# Mutating a minibinder against a Dokdonia biotin/lipoyl-containing protein

The target is a biotin/lipoyl-containing protein from Dokdonia, or possibly one domain of it.

Target sequence: MSSPNIITFKCPPGMNADDSVTVDKLTITLNQKVKKGQLLAILSSGNYEVEITAESDGIITELLIEEDQILHRNDIMWKIKTINIAN

Starting binder: SKSFFDLTPSEAISLFRSFVKEAKKEGEEEIARVLSLVLDEDAVKEQKEEIKEALDELIEKAKKKGQKEFARVLQIAYYYLNPNLRPRPKKDAQ

Backbone model:
Amino acid sequence: MSSPNIITFKCPPGMNADDSVTVDKLTITLNQKVKKGQLLAILSSGNYEVEITAESDGIITELLIEEDQILHRNDIMWKIKTINIAN
Amino acid sequence: SKSFFDLTPSEAISLFRSFVKEAKKEGEEEIARVLSLVLDEDAVKEQKEEIKEALDELIEKAKKKGQKEFARVLQIAYYYLNPNLRPRPKKDAQ
Repeated sequence: MSSPNIITFKCPPGMNADDSVTVDKLTITLNQKVKKGQLLAILSSGNYEVEITAESDGIITELLIEEDQILHRNDIMWKIKTINIAN
Repeated sequence: SKSFFDLTPSEAISLFRSFVKEAKKEGEEEIARVLSLVLDEDAVKEQKEEIKEALDELIEKAKKKGQKEFARVLQIAYYYLNPNLRPRPKKDAQ
């Protein structure tokens, strides 16, 4: 038995020596529908930022972060229930 | 070598190949193996999540050993496999 197609998205490895990043921008809210390629968040660390876009269409089923929060790699950021359009 | 943010896909591939050689020369067999997997389109297609996990672990190991160049190349490889993650320099605060 397996869960619905829910993907847990985790904070990626940092771009520099630091393990922490800050949530500069959060464009999504709980239960929001998102489209593939849609901007979800911007993380920053030192001289770098990382834009995070949606890998697929889906719905934000859990949102575990907020703007200005400090994250470390592998911290859970959100969960998305994917919508399979290719059917 | 070029800036992390300016690499085309072909330049990234050349960088990975160069660092496979460097890793072998330095005795870093696991780094060489994982970078070689990044270069293997079939392996990426079939083992993408395993390769990403290996890269994550190797990045941290390289950082702890003070291997700045290996850590940087491994980070580039991680983002190369994850095109939904778009790194860029921050604008100057001027």

Every structure and binding effect described here is computed rather than measured.

## Around the target's P12 and M15

Round 1. What does the binder mutation L85Q do to binding?

Prediction: It impairs binding, so the starting design remains the parent for the next mutation. L85, in the binder's strand, rests against target F9, P12 and I52. Glutamine keeps only F9, and its polar amide probably suits this greasy patch poorly.

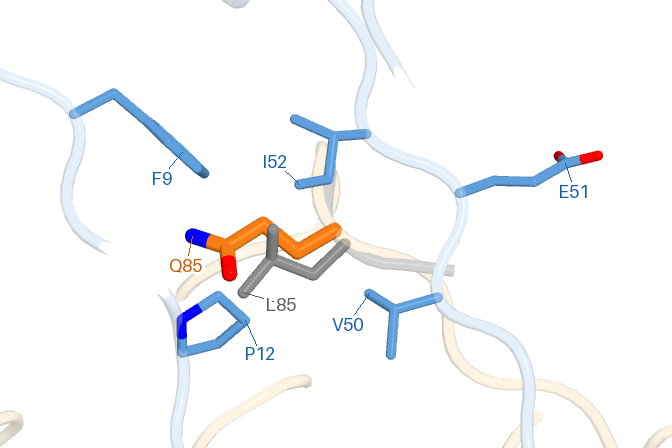
L85Q beside target F9, P12 and I52, with the old side chain gray, the new one orange and target residues blue. These views use one predicted model apiece and draw its polar contacts as dashes; the discussion ignores those that don't recur across predictions.

Round 2. Is Y79A likely to make the binder stickier?

Prediction: No, far less sticky. From helix 4, Y79 hydrogen-bonds to the backbone of target P13 and lies against M15 and V50. Alanine makes no lasting contact, which suggests the large ring fills an important space.

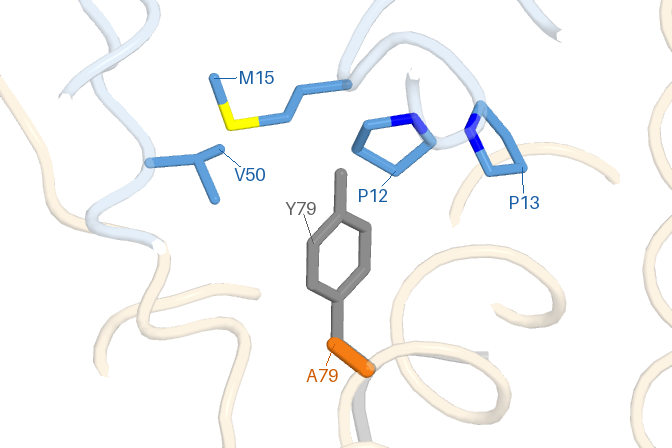
Y79A with target P13, M15 and V50.

Round 3. Does a variant with F5W, K63L, L85Q and K90Q bind less well than the parent?

Prediction: Yes, far less well, and it cannot be placed reliably on the target. In the parent, F5 covers target M15 and Y48, K63 pairs with D19, and K90 lies along S44, N47 and Y48. L85Q is unfavorable alone, but the others' shares are unknown.

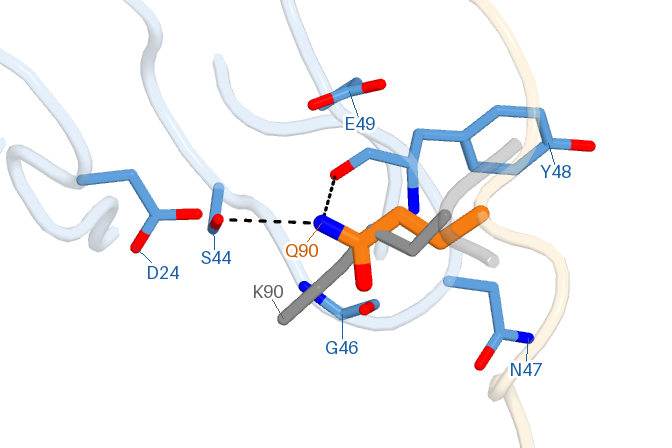
K90Q with target S44, N47 and Y48.

## Helix 3 and the rim of the interface

Round 4. What does D56S do to affinity?

Prediction: It leaves affinity about the same, and the parent stays. In helix 3, D56 forms a salt bridge with target R73 and a hydrogen bond with N74. Serine just hydrogen-bonds to R73, so the charge appears dispensable.

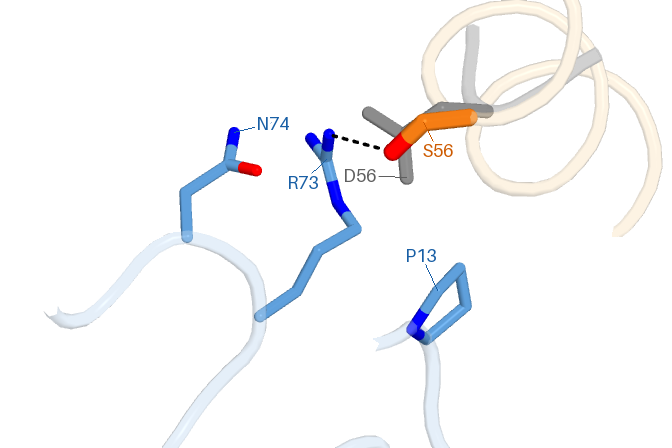
D56S with target R73 and N74.

Round 5. Does P89H gain or lose affinity?

Prediction: Neither, and it is not kept. At this strand position, proline and histidine both only graze target N47 and Y48, so the swap changes little at the interface.

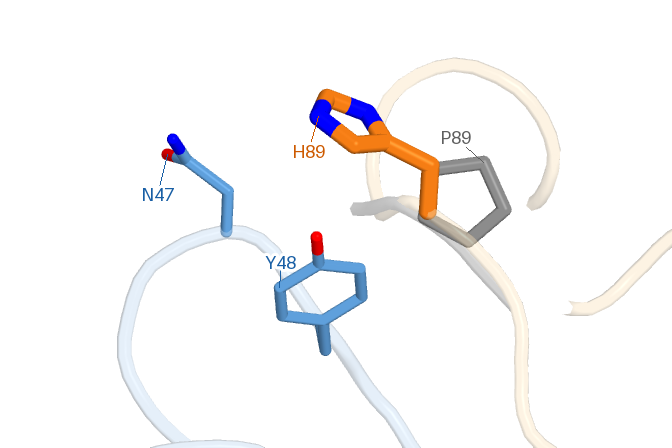
P89H with target N47 and Y48.

Round 6. Do F5V, Q75F, Y78S and R86A together raise binding?

Prediction: They don't; they lower it sharply. V5 keeps target Y48 but loses M15, and S78 nearly lets go of P13. F75 trades a hydrogen bond to the target's G14 backbone for packing on P13, G14 and M15, while A86 retains the backbone bond to E51. Losing the rings at 5 and 78 may be the cost, though neither change is isolated.

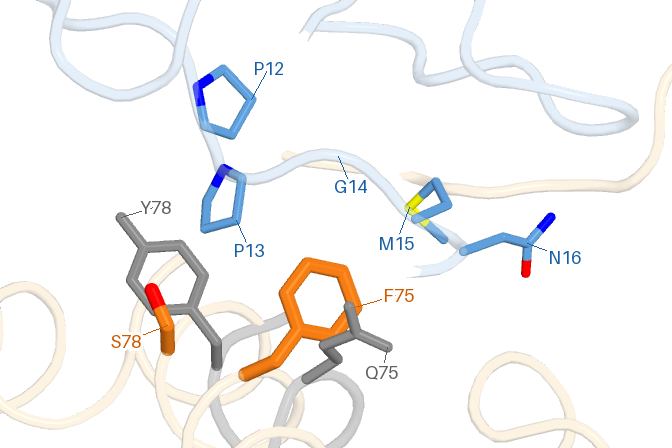
Q75F and Y78S with target P13, G14 and M15.

Round 7. How do D56S, K63R, R72M and Q75L together affect binding?

Prediction: They enhance it, and this variant becomes the parent. R63 keeps lysine's links to target D19 and the N16 backbone, adds a hydrogen bond to the G14 backbone, and lies against N16 and A17. L75 gives up glutamine's bond to G14 but packs against P13 as well as M15.

S56 again bonds to target R73, and position 72 makes no lasting contact either way. Arginine's reach and leucine's nonpolar surface are plausible contributors, but neither is tested alone.

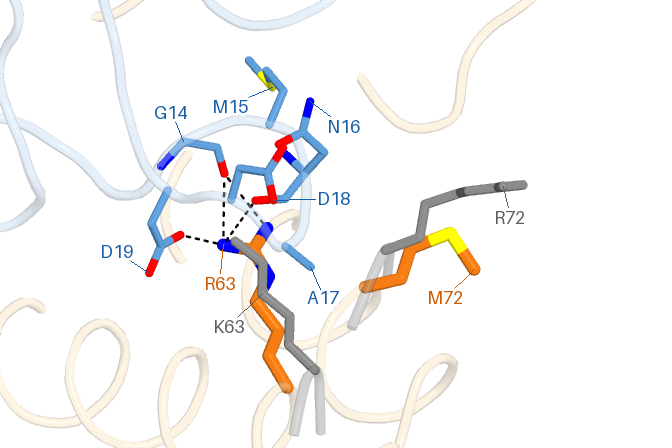
K63R and R72M with target G14, N16, A17 and D19.

Round 8. Is E60Y likely to make the binder stickier?

Prediction: No, likely about the same, so E60 stays. Tyrosine still leans on target R73, but the salt bridge disappears, as does the hydrogen bond from binder S56. Neither link seems essential.

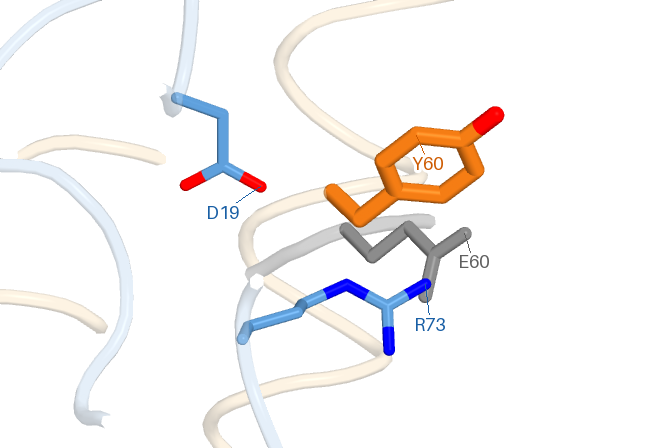
E60Y with target D19 and R73.

## The binder's strand and its neighbors

Round 9. Does the N82R variant bind less well than the parent?

Prediction: No, it binds better and becomes the new parent. In the loop before the strand, N82 has no lasting target contact, and arginine only brushes target F9. Elsewhere, binder E57 gains a salt bridge to target R73, while binder R88 stops packing against E51. These contacts do not clearly explain the gain.

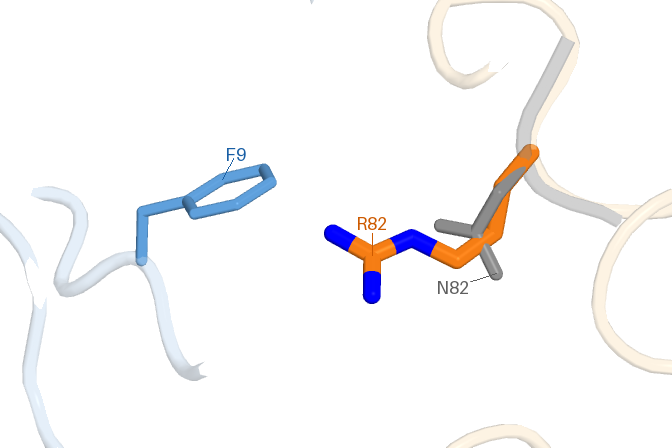
N82R with target F9.

Round 10. What does L85V do to affinity?

Prediction: It reduces affinity. In this parent, L85 touches target F9, P12, V50 and I52, whereas the shorter valine reaches only F9 and I52. Binder E57 also loses its salt bridge. Together with L85Q, this suggests that the patch needs both nonpolar character and leucine's reach.

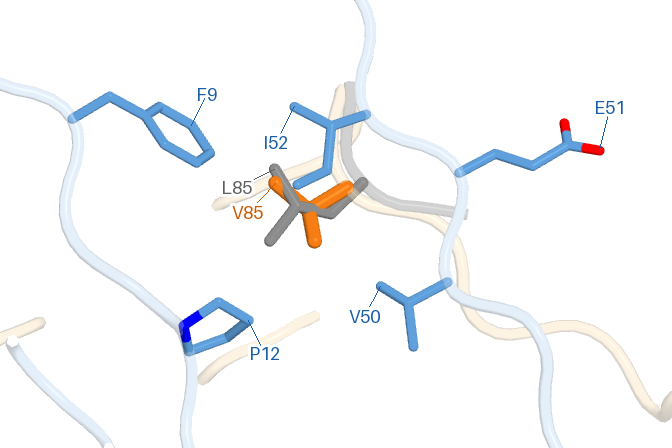
L85V with target F9, P12, V50 and I52.

Round 11. Does combining K48R, L75A, P89K and Q94Y gain or lose affinity?

Prediction: It loses a great deal. A75 no longer reaches target M15, while K89 packs against target Y48 as proline does. Binder positions 48 and 94 lose their faint contacts with target E55 and N47, respectively. Uncovering M15 is a plausible cause, though not an isolated one.

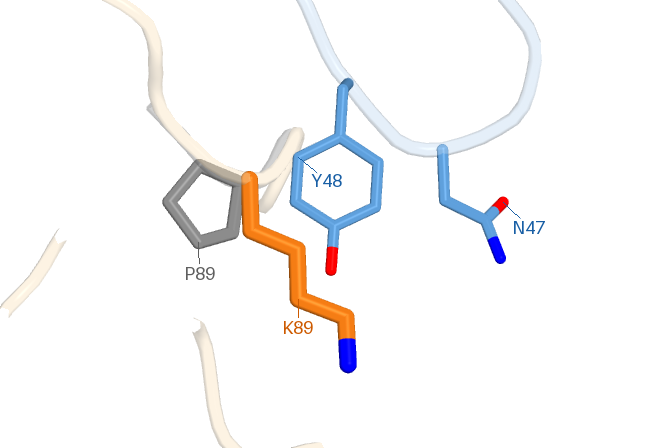
P89K with target N47 and Y48.

Round 12. Does P87A raise binding?

Prediction: It doesn't; it lowers it. P87, in the strand, sits against target M15, while alanine only skims M15, Y48, E49 and V50. Binder R63 also rearranges its contacts. Proline may offer both a snug fit and a stiffer backbone.

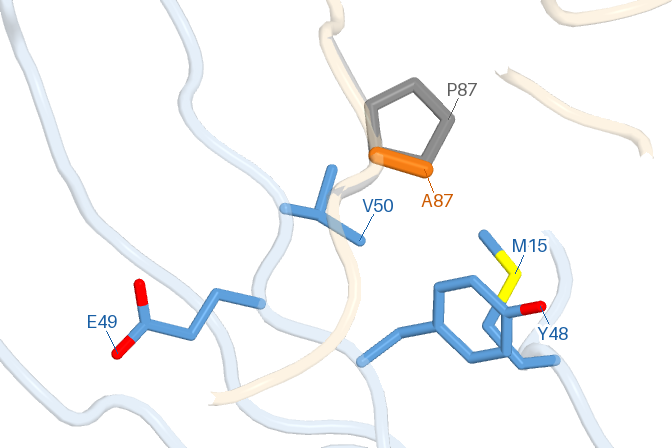
P87A with target M15, Y48, E49 and V50.

Round 13. What does P87R do to binding?

Prediction: It impairs binding. Arginine still packs against target M15, so contact alone does not explain the drop. With both a smaller and a larger replacement faring worse, proline's shape or rigidity is probably what counts.

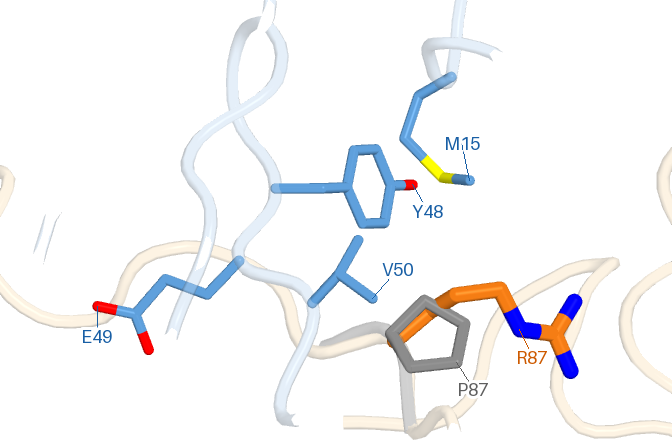
P87R with target M15, Y48, E49 and V50.

Round 14. Is Y79R likely to make the binder stickier?

Prediction: No, far less sticky. Arginine loses tyrosine's contact with target M15 and finds no steady replacement, and binder N84 drops a hydrogen bond to target T53. Since alanine also fares badly, the site seems to need an aromatic surface rather than mere length.

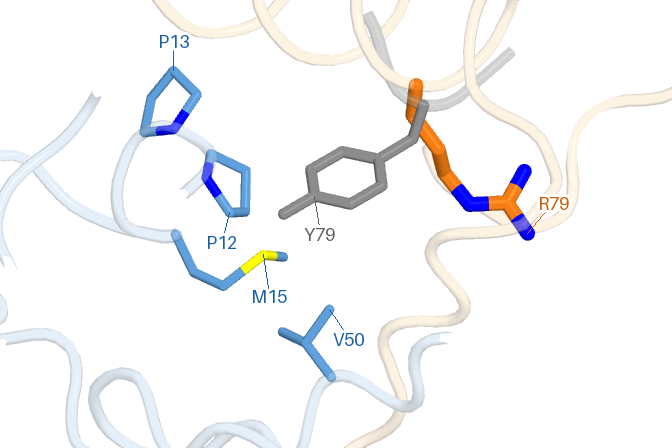
Y79R with target P12, P13 and M15.

Round 15. Does a variant with I59F, Y78F, P87V and R88Q bind less well than the parent?

Prediction: Yes, far less well. F59 still meets target P13, F78 keeps P12 and P13, and V87 touches Y48 as well as M15. Q88 turns the salt bridge with target E51 into a hydrogen bond, while binder E57 and E60 lose their bridges to R73. Replacing P87 is a suspect, given the single mutations there, but the blame cannot be assigned.

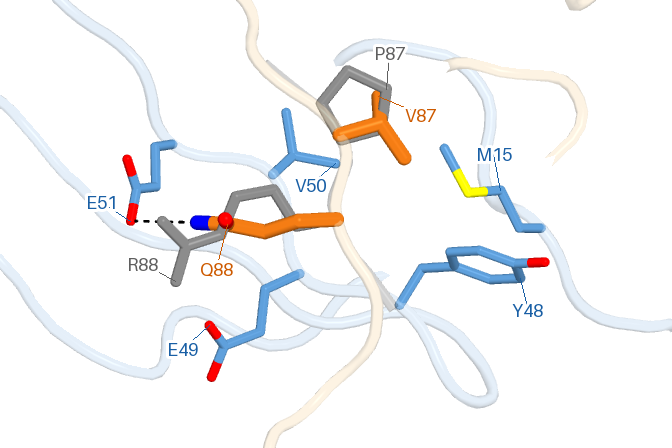
R88Q and P87V with target M15, Y48 and E51.

Round 16. What does R88E do to affinity?

Prediction: It leaves affinity about where it is, and is not adopted. Reversing the charge removes the salt bridge with target E51, but the backbone hydrogen bond to E49 survives. Strand pairing probably matters more here than the side chain.

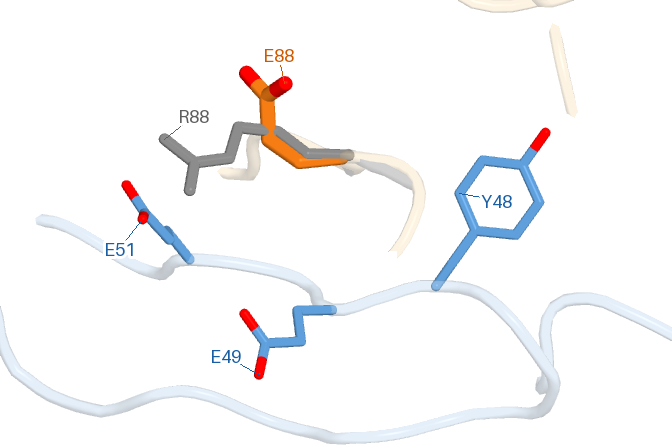
R88E with target E49 and E51.

Round 17. Does combining Y78W, Y79K, R86K and Q94W gain or lose affinity?

Prediction: It loses heavily, and no dependable binding arrangement emerges. In the parent, Y78 covers target P12 and P13, Y79 covers M15, R86 pairs with the E51 backbone, and Q94 grazes N47. Earlier replacements of Y79 make Y79K a likely contributor.

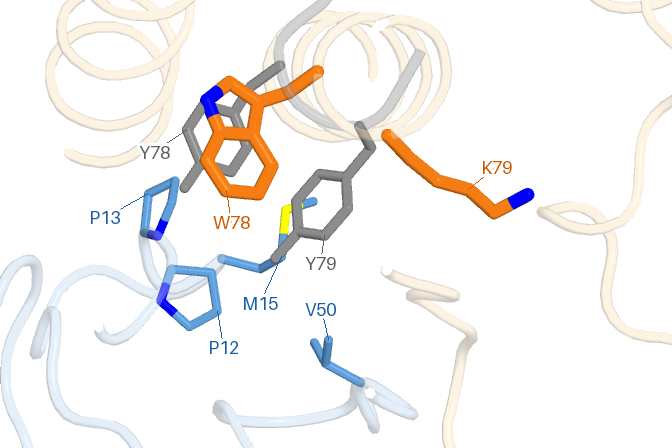
Y79K and Y78W with target P12, P13 and M15.

Round 18. Do S56L, Y79G, R82E and K90N together raise binding?

Prediction: They don't; it falls steeply, and the binder's position is uncertain. The mutations remove Y79's ring, reverse the charge at 82 and take away the hydroxyl that links S56 to target R73. They also shorten K90, which hydrogen-bonds to target S44 and the G46 and N47 backbones. Losing Y79 might be enough by itself.

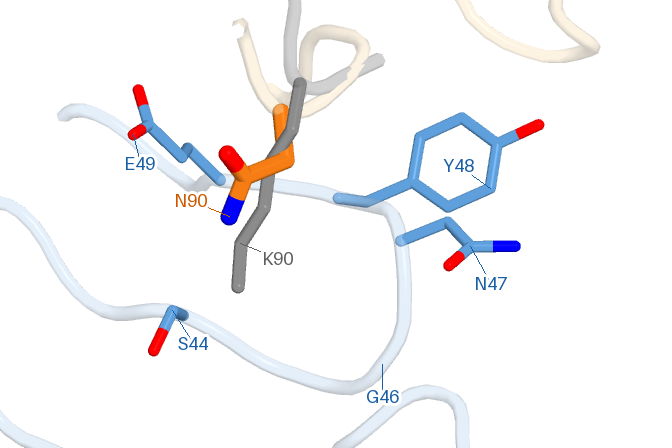
K90N with target S44, G46 and N47.

Round 19. How does R88M affect binding?

Prediction: It leaves binding about unchanged, so the parent stays. Methionine packs against target E51 in place of the salt bridge and keeps the backbone bond to E49. As with R88E, the charge appears optional.

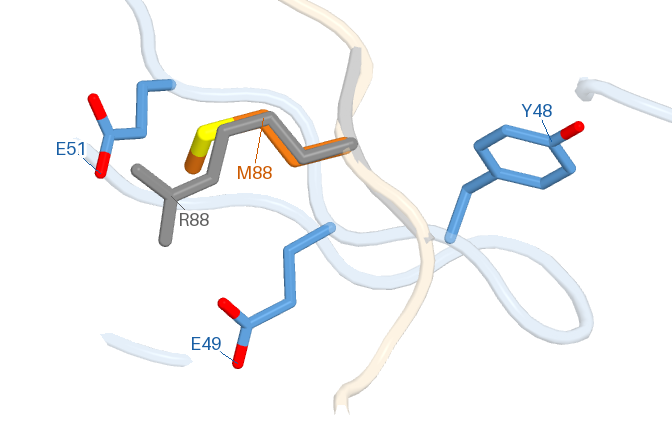
R88M with target E49 and E51.

## The whole interface

The best design comes from round 9 and carries D56S, K63R, R72M, Q75L and N82R. Its modelled interface is confident, and it is predicted to bind far better than the starting design.

Final binder: SKSFFDLTPSEAISLFRSFVKEAKKEGEEEIARVLSLVLDEDAVKEQKEEIKEALSELIEKARKKGQKEFAMVLLIAYYYLRPNLRPRPKKDAQ

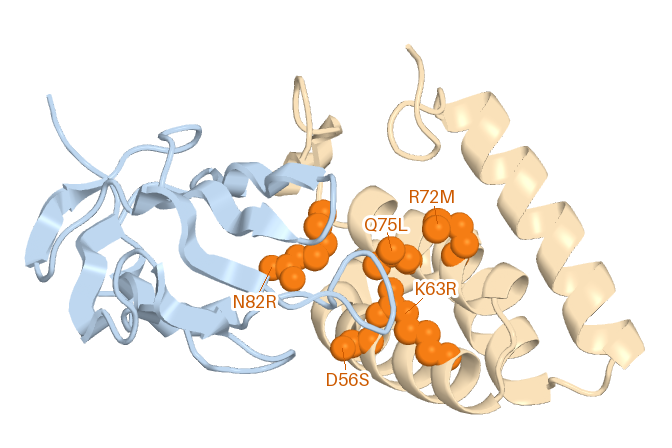
The final complex, with the target pale blue, the binder pale orange and side chains that differ from the start as orange spheres.

The predictions favor close, largely nonpolar cover over the target's F9, P12, P13, M15, V50 and I52. The clearest preferences in the binder are tyrosine at 79, leucine at 85 and proline at 87. F5, I59, L75 and Y78 extend that cover, and K90 lies along target N47 and Y48, but these are only changed in combinations.

Binder N84, R86 and R88 pair through their backbones with target T53, E51 and E49. The predictions also favor arginine at 82, for unclear reasons, and the set of mutations that includes R63 and L75. Positions 56, 60, 88 and 89 tolerate the single swaps tried, even where a salt bridge is lost.

The changes to avoid, by these predictions, are a small or charged residue at 79, a polar or shorter one at 85, and giving up the proline at 87.